# Reading a minibinder's interface with a RapZ C-terminal domain protein

The starting design is a 72-residue minibinder that rests two helices and their connecting loop against a RapZ C-terminal domain-containing protein from Actinomycetes.

Target: MNHPTPTDAPPRTPLAWVVVESFGYGHAAAPLADVTVDTRASLRNPHHDPAMRFLTGLDESVRRHVMTTAGAAGLAAHLTLLAVGMVADLDDIRQRQVRVAIGCVGGRHRSVALAEEVTARLRTLGVPAEVSHRDITKPVLTKGQHR

Starting design: MIFGESEEEVKRQIREFIERNGSATLAAFVFKFLIQRASAPGHEFTSDEFAAFIRDVKRLWREVVAEMRAEQ

Predicted starting complex, target first:
């Protein structure tokens, strides 16, 4: 199936002004973004609870756990404010979006939870925002990776 | 109209904000304005509506800055 050409489907304002992407440094380099956040040192890694290992930051229990970690709520607030400021500086959304990349080691817990939280806060403010999770379906990293 | 407020009223708010915070604080004004208005019950931005909102607020901001400079 072919994508429409500019003649067949004229350019449209993107559905979102901010795109938030979670990722794992253990899987691949950070994606290209206007803002890249490394949570490995600033947010406490969830301990090795076997039940949480098979969950992700999309699960309410993990998200709650991450967001009650010292510094997490403040980081979410600061990222939200930064994204709004960058959106305010855009001349034309049709040319580009603000991209925020949030990373942890595995890309499953901290980065996913924080990306969901920031996106939700942006949407509550009325800012059209999307979230994606680059590494959420990849294997859990082993003990050879530092926390 | 910007979310039911006249352009004159929005410009008054912008002027007051600049007087307190300076003319380099557009981002902070946008954040404050969004908190007060975009979360109103039954109202959500489409991407096109948000584009129009940002364009209009930035235009009014520039007008107020120009007006204030002309008064110096």
């Amino acid at each position: 199936m072919n994508h429409p050409t500019p003649t067949d489907a004229p350019p449209r304002t993107p559905l979102a002004w901010v795109v938030v992407e979670s990722f794992g440094y253990g899987h691949a380099a950070a994606p290209l973004a206007d803002v890249t956040v490394d949570t490995r040192a600033s947010l406490r890694n969830p301990h090795h609870d076997p039940a949480m290992r098979f969950l992700t930051g999309l699960d309410e229990s993990v998200r709650r756990h991450v967001m009650t970690t010292a510094g997490a709520a403040g980081l979410a607030a600061h990222l939200t404010l930064l994204a709004v400021g960058m959106v305010a500086d855009l001349d034309d959304i049709r040319q580009r979006q603000v991209r925020v990349a949030i990373g942890c080691v595995g890309g499953r817990h901290r980065s996913v939870a924080l990306a969901e939280e920031v996106t939700a806060r942006l949407r509550t403010l009325g800012v059209p925002a999307e979230v994606s999770h680059r590494d959420i379906t990849k294997p859990v990293l082993t003990k050879g990776q530092h926390r | 109209m910007i979310f039911g407020e006249s352009e004159e009223e929005v410009k008054r708010q912008i002027r007051e904000f600049i007087e307190r915070n300076g003319s380099a604080t557009l981002a902070a004004f946008v954040f404050k304005f969004l908190i007060q208005r975009a979360s109103a019950p039954g109202h959500e931005f489409t991407s096109d509506e948000f584009a129009a909102f940002i364009r209009d607020v930035k235009r009014l901001w520039r007008e107020v800055v120009a007006e204030m400079r002309a008064e110096q």

On binder helix 2, A27, V30, F31 and I35 meet a largely nonpolar patch formed by target L81, V84, G85, A88 and L125. The binder's loop lays F45 against target G126. On binder helix 3, F50 and A51 lean on target W17, while S47, D48 and K58 make polar contacts with target loops.

All structures and outcomes here come from comparing computed models, and none is measured. Each step makes one mutation in the binder and compares it with the parent sequence, the best design up to that point.

## Helix 1 and the end of helix 3

Q: How is the thermodynamic favourability of binding affected by K11->R?

A: It is predicted to be essentially unaffected, so K11 stays. This position on helix 1 makes no lasting contact with the target as either lysine or arginine. Binder H43 picks up a hydrogen bond to the backbone of target T124, with no evident benefit.

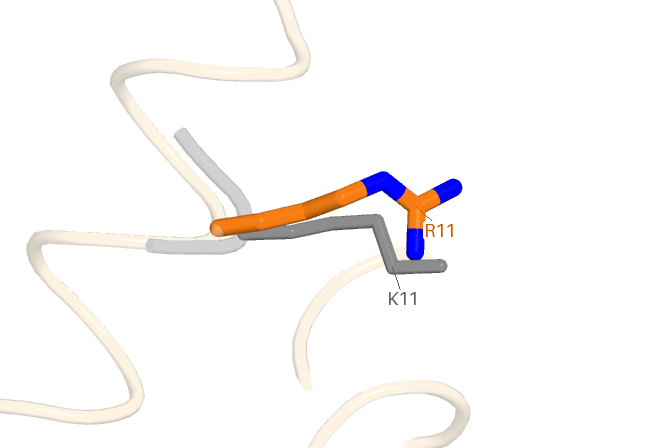
K11->R, with no target residue near enough to draw; close-ups show the old side chain in gray, the new in orange and target residues in blue. Each close-up shows one of several predicted models, with close polar atoms joined by dashes; the text goes by what most predictions agree on, which may be fewer bonds.

Q: What's the likely effect of K58->R?

A: Likely a loss in binding, and the mutation is dropped. From helix 3, K58 hydrogen-bonds to the backbone of target A88 and L90 and forms a salt bridge with target D91. With arginine, the binder cannot be placed reliably. The charge is unchanged, so lysine's compact tip may simply suit this site better than a broad guanidinium group.

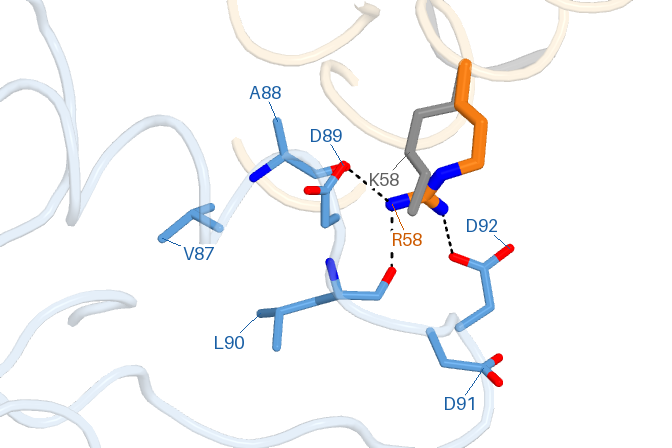
K58->R beside target A88, L90, D91 and their neighbours.

## Helix 2 and the loop

Q: If I35->L were adopted, would it be worth keeping for binding purposes?

A: Yes, predicted binding improves, and L35 enters the parent sequence. Both side chains rest on target L125 from helix 2, so the contacts do not explain the gain. Leucine generally suits a helix better than beta-branched isoleucine, which may contribute.

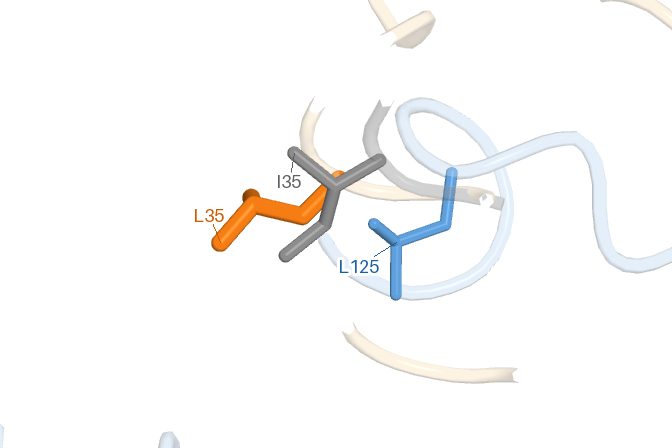
I35->L next to target L125.

Q: Does F45->I hurt or help the binder's predicted binding to the target?

A: It hurts, so F45 remains. The loop's phenylalanine lies against target G126, whereas isoleucine only grazes G126 and P128. Binder F50 gains contact with G126 without making up the difference. Glycine leaves its backbone exposed, and a flat ring probably covers that surface better than a short, branched side chain.

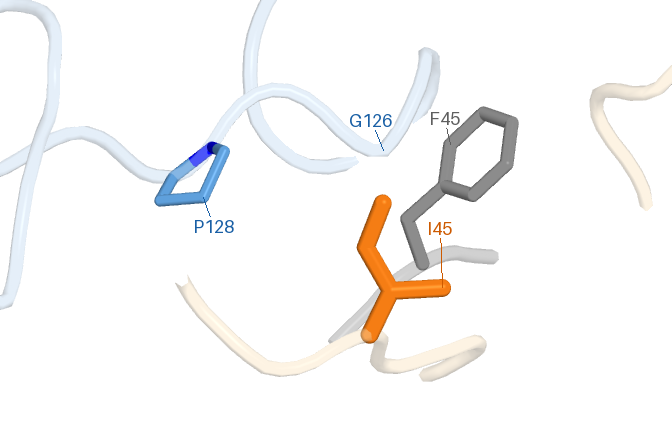
F45->I with target G126 and P128.

Q: Does A27->G strengthen how the binder holds onto the target?

A: Yes, binding is predicted to strengthen, and G27 is carried forward. A27 on helix 2 sits against target G85, while glycine just brushes target V84, G85 and A88. Binder L26 now reaches target A88, although binder S47 and D48 lose hydrogen bonds to target P14 and T13. Removing the methyl group plausibly lets the two helices nestle together more comfortably.

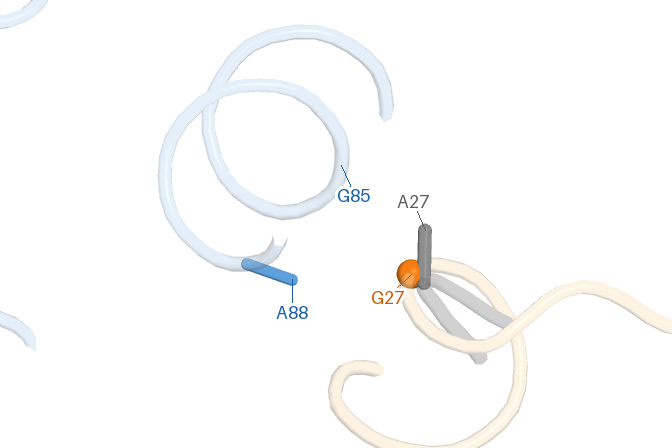
A27->G opposite target G85 and A88.

Q: What does F31->Q do to the thermodynamic favourability of binding?

A: It goes down in the prediction, and F31 is retained. Phenylalanine reaches from helix 2 across target L81, V84 and L125, but glutamine holds onto L81 alone. A polar amide is probably a poor substitute for a ring among these hydrocarbon side chains.

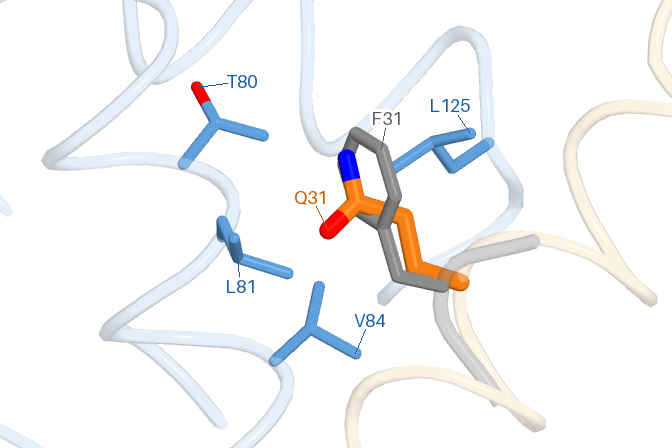
F31->Q with target T80, L81, V84 and L125.

## Helices 1 and 2

Q: What's the likely effect of K11->R now that the parent sequence contains G27 and L35?

A: Likely no real change, and lysine again stays. Neither side chain engages the target steadily. Binder S47 recovers its hydrogen bond to the backbone of target P14, which shows that a contact can appear far from a mutation without altering the outcome.

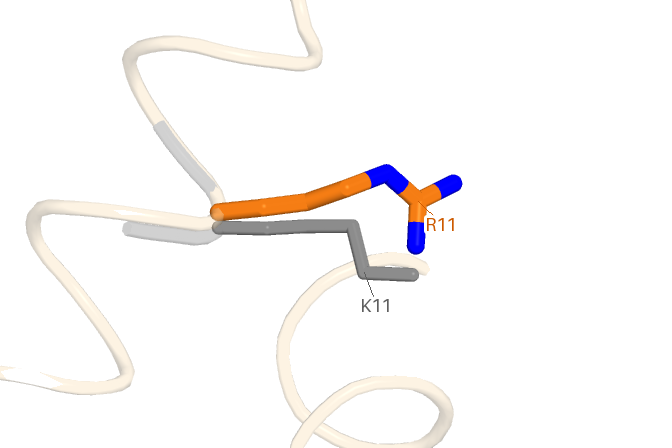
K11->R in the updated binder, with no target residue close enough to show.

Q: Would F31->W be worth keeping for binding purposes?

A: No, predicted binding declines sharply. Tryptophan touches target L81 and L82, giving up the contacts phenylalanine makes with target V84 and L125. The larger ring system apparently cannot take the same seat, so aromatic character alone is not enough here.

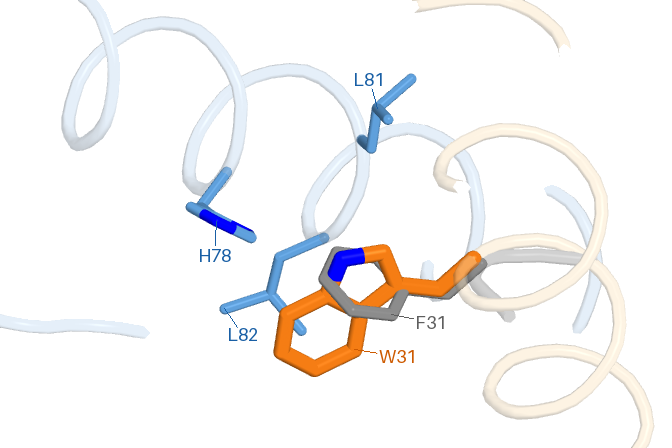
F31->W near target H78, L81 and L82, with the old binder overlaid on the new pose.

## Helix 3 and the target's W17

Q: Does A51->W help or hurt binding to the target?

A: It is predicted to hurt and is set aside. Both residues contact target W17, but with tryptophan the binder shifts. Binder T25 and the G27 backbone form hydrogen bonds to target D89, binder V30 moves from target V84 to A88, and binder F31 loses target V84 and L125. The added bulk on helix 3 seems to lever helix 2 out of place.

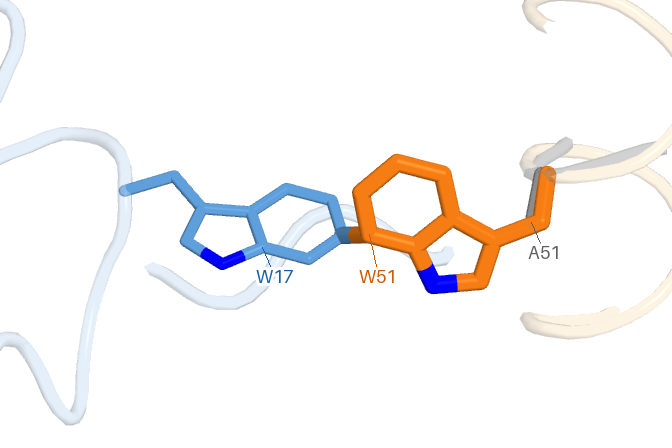
A51->W against target W17, with the old binder superimposed on the new pose.

Q: Does S47->R strengthen the binder's hold on the target?

A: No, modelled binding gets weaker, so S47 stays. In this parent sequence, serine touches target L15 and hydrogen-bonds to its backbone, while its own backbone bonds to target W17. Arginine keeps the W17 bond, lies against L15 and W17, and bonds to the backbone of target A16, I93 and R94. These additions do not explain a loss. Pinning a long, flexible, positive side chain near target arginines may cost more than it returns.

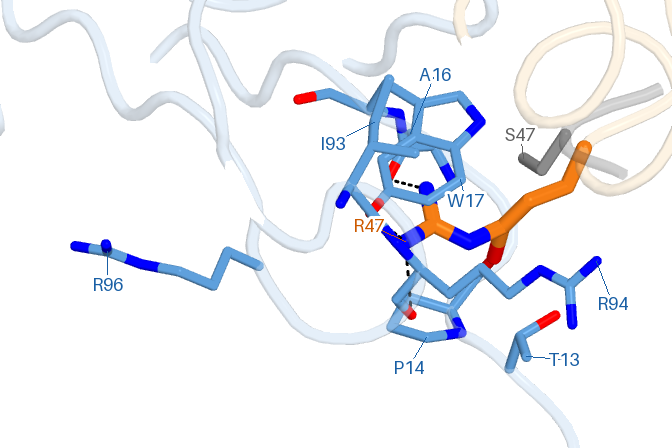
S47->R among target P14, A16, W17, I93, R94 and R96.

## The helices across from the target's V84 and A88

Q: How does L26->A affect the thermodynamic favourability of binding?

A: It is predicted to fall steeply, and L26 is kept. Leucine on helix 2 rests on target A88, whereas alanine makes only glancing contact with target D89. The binder shifts, with the same changes seen for A51->W: T25 and G27 bond to target D89, V30 trades target V84 for A88, and F31 leaves target V84 and L125. Leucine probably braces the helix, and the new hydrogen bonds do not compensate for the lost packing.

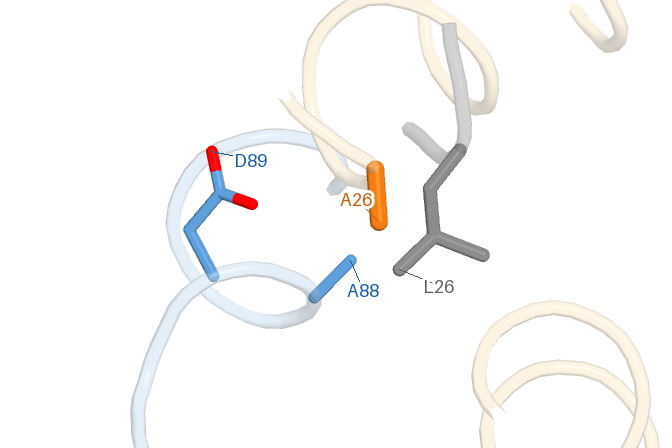
L26->A by target A88 and D89.

Q: What's the likely effect of F31->M?

A: Likely a loss in binding, so phenylalanine stays. Methionine preserves the contacts with target L81, V84 and L125 and adds T80. Binder S47 also bonds to the backbone of target P14, and binder D48 touches and bonds to target T13. The contacts alone do not account for the decline. Taken with glutamine and tryptophan, it suggests that this site prefers phenylalanine's particular size and rigid, nonpolar shape.

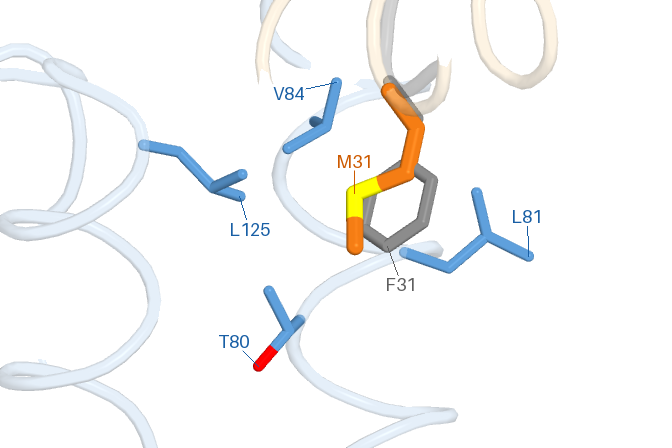
F31->M amid target T80, L81, V84 and L125.

Q: If I54->M were adopted, would it be worth keeping for binding?

A: Yes, binding is expected to improve, and M54 joins the parent sequence. Isoleucine on helix 3 contacts target A88. Methionine keeps that contact and extends to target W17, while binder S47 bonds to the backbone of target P14. The longer, unbranched side chain probably helps by spanning the gap between the target's helix and its tryptophan ring.

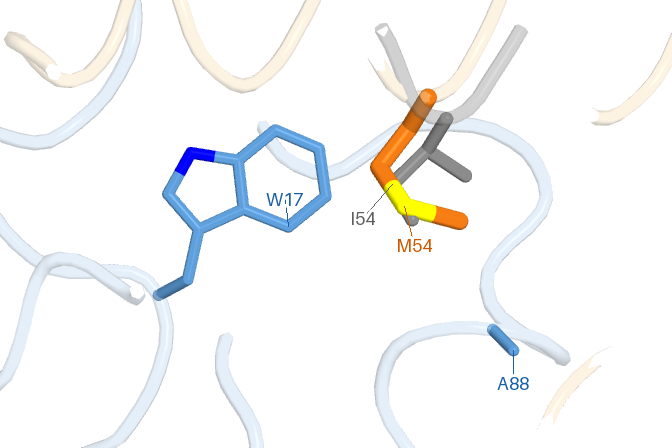
I54->M between target W17 and A88.

## Around the target's L125 and V84

Q: Is H43->Y predicted to hurt or help binding?

A: It hurts the predicted binding, and H43 remains. Histidine and tyrosine alike merely skim target G126 from the binder's loop. The larger ring finds no new partner, and the contacts leave the loss unexplained.

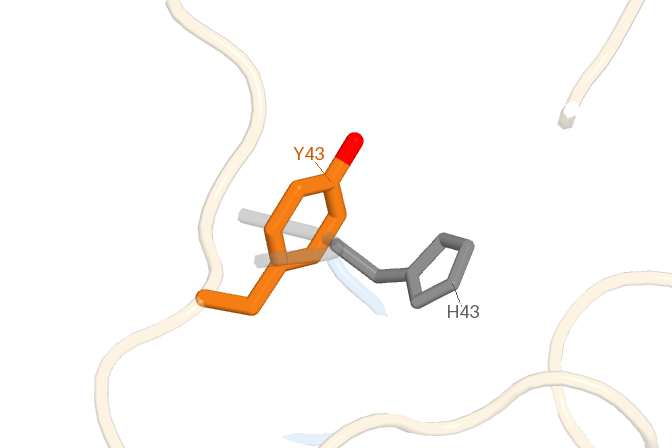
H43->Y with the old binder overlaid on the new pose and no target residue near enough to draw.

Q: Does L34->D strengthen the binder's grip on the target?

A: No, predicted binding gets much weaker, and the mutation is discarded. L34 on helix 2 presses against target L125, but the aspartate variant has no dependable modelled placement. A short, charged side chain would likely be stripped of water here while offering little nonpolar contact.

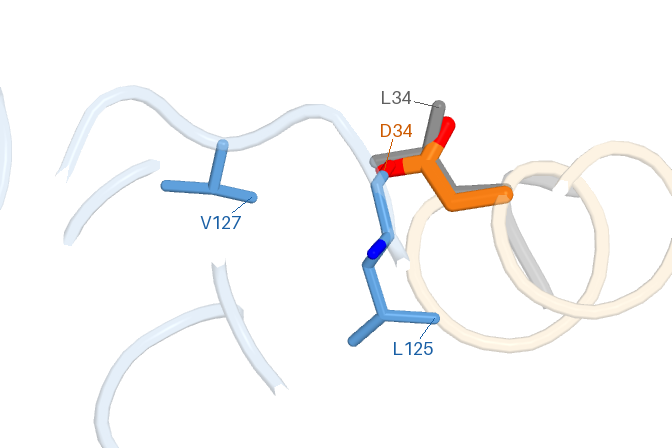
L34->D near target L125 and V127.

Q: How is the thermodynamic favourability of binding affected by L34->R?

A: It drops a long way in the prediction, so leucine stays. Arginine keeps leucine's contact with target L125 and adds a hydrogen bond to that residue's backbone. Binder E44 also meets target R123, and binder F50 meets target G126. These gains presumably cannot pay for crowding a long, charged side chain into a nonpolar site.

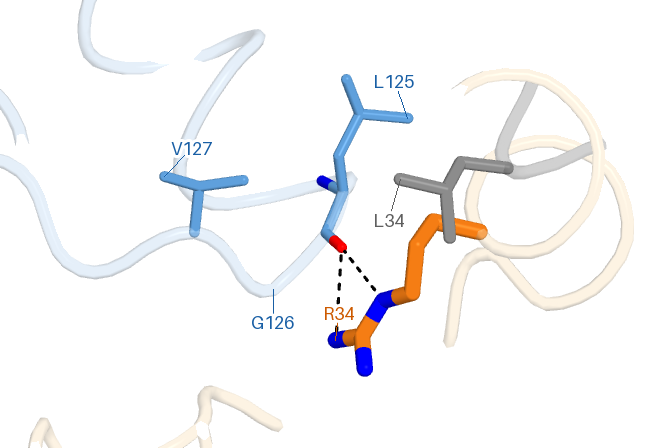
L34->R alongside target L125, G126 and V127.

Q: What's the likely effect of L34->F?

A: Likely a large loss in binding, leaving L34 in place. Phenylalanine reaches target L81 and V84 as well as L125, and binder V30 gains target A88. However, binder L35 loses target L125, binder A38 loses target T124, and binder S47 loses its bond to target P14. The ring seems to prop the end of helix 2 away from the target. Together, the substitutions suggest that position 34 needs both leucine's nonpolar character and its size.

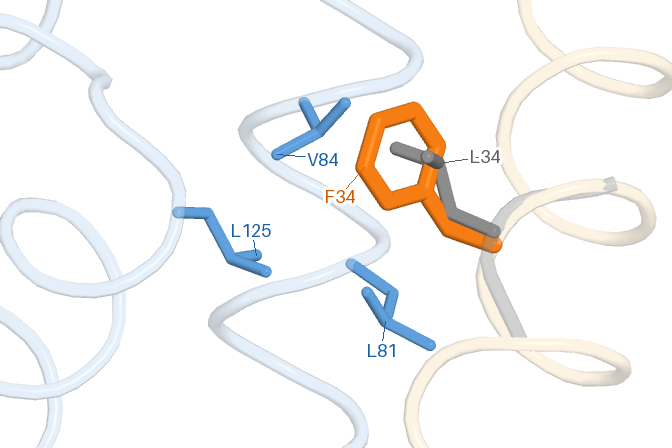
L34->F with target L81, V84 and L125, the old binder laid over the new pose.

Q: Would V30->H be worth adopting for binding purposes?

A: No, predicted binding declines severely, and V30 is retained. Valine on helix 2 sits against target V84, while the histidine variant yields no trustworthy pose. A larger, polar ring probably fits badly where the helices approach so closely.

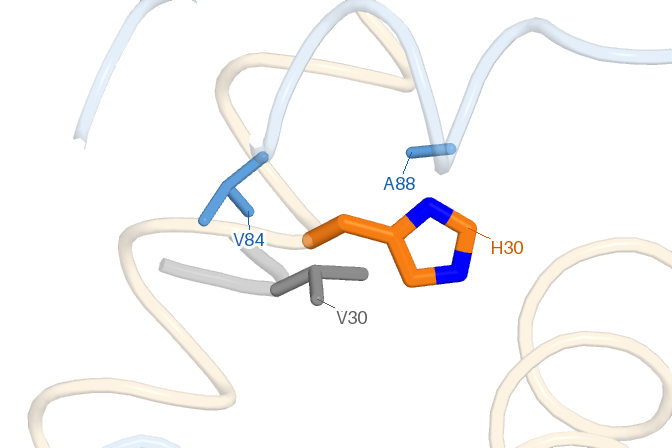
V30->H facing target V84 and A88.

## What this target asks of a binder

The best design combines I35->L, A27->G and I54->M. It is predicted to bind far better than the starting design, and its interface is modelled with confidence.

Final design: MIFGESEEEVKRQIREFIERNGSATLGAFVFKFLLQRASAPGHEFTSDEFAAFMRDVKRLWREVVAEMRAEQ

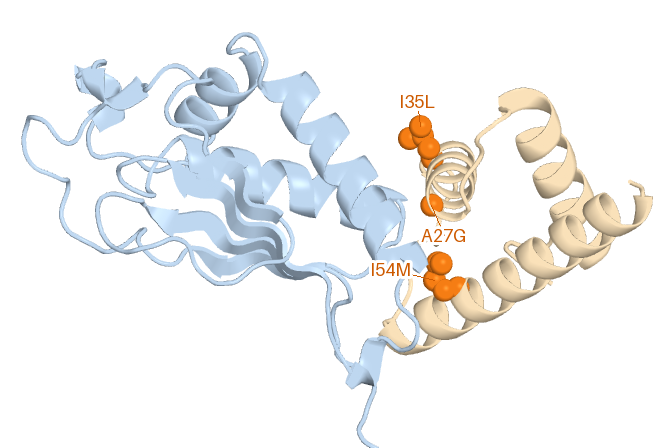
The final complex, with the target in pale blue, the binder in pale orange and side chains that differ from the start as orange spheres.

The predictions favor a closely fitted, nonpolar face on binder helix 2. L26 covers target A88, V30 meets target V84, and F31 spans target L81, V84 and L125. Leucines at binder positions 34 and 35 rest on target L125, with A38 against target T124. Glycine is preferred to alanine at binder position 27, opposite target G85.

In the loop, the models favor binder F45's flat ring over target G126. On helix 3, they gather binder F50, a small A51 and a long, flexible M54 around target W17, with F50 also touching target V87, V127 and P128. Polar contacts frame this core: binder S47 bonds to target P14 and W17, binder D48 to target T13, and binder K58 to the backbone of target A88 and L90.

The predictions argue against polar or charged residues at binder positions 30, 31 and 34, larger rings at 31, 34, 43 and 51, trimming L26 or F45, and arginine at 47 or 58. Extra contacts alone are a poor guide, since several variants add them and still lose predicted binding. The modelled interface favors side chains that match the available space and leave helix 2 seated on target V84 and L125.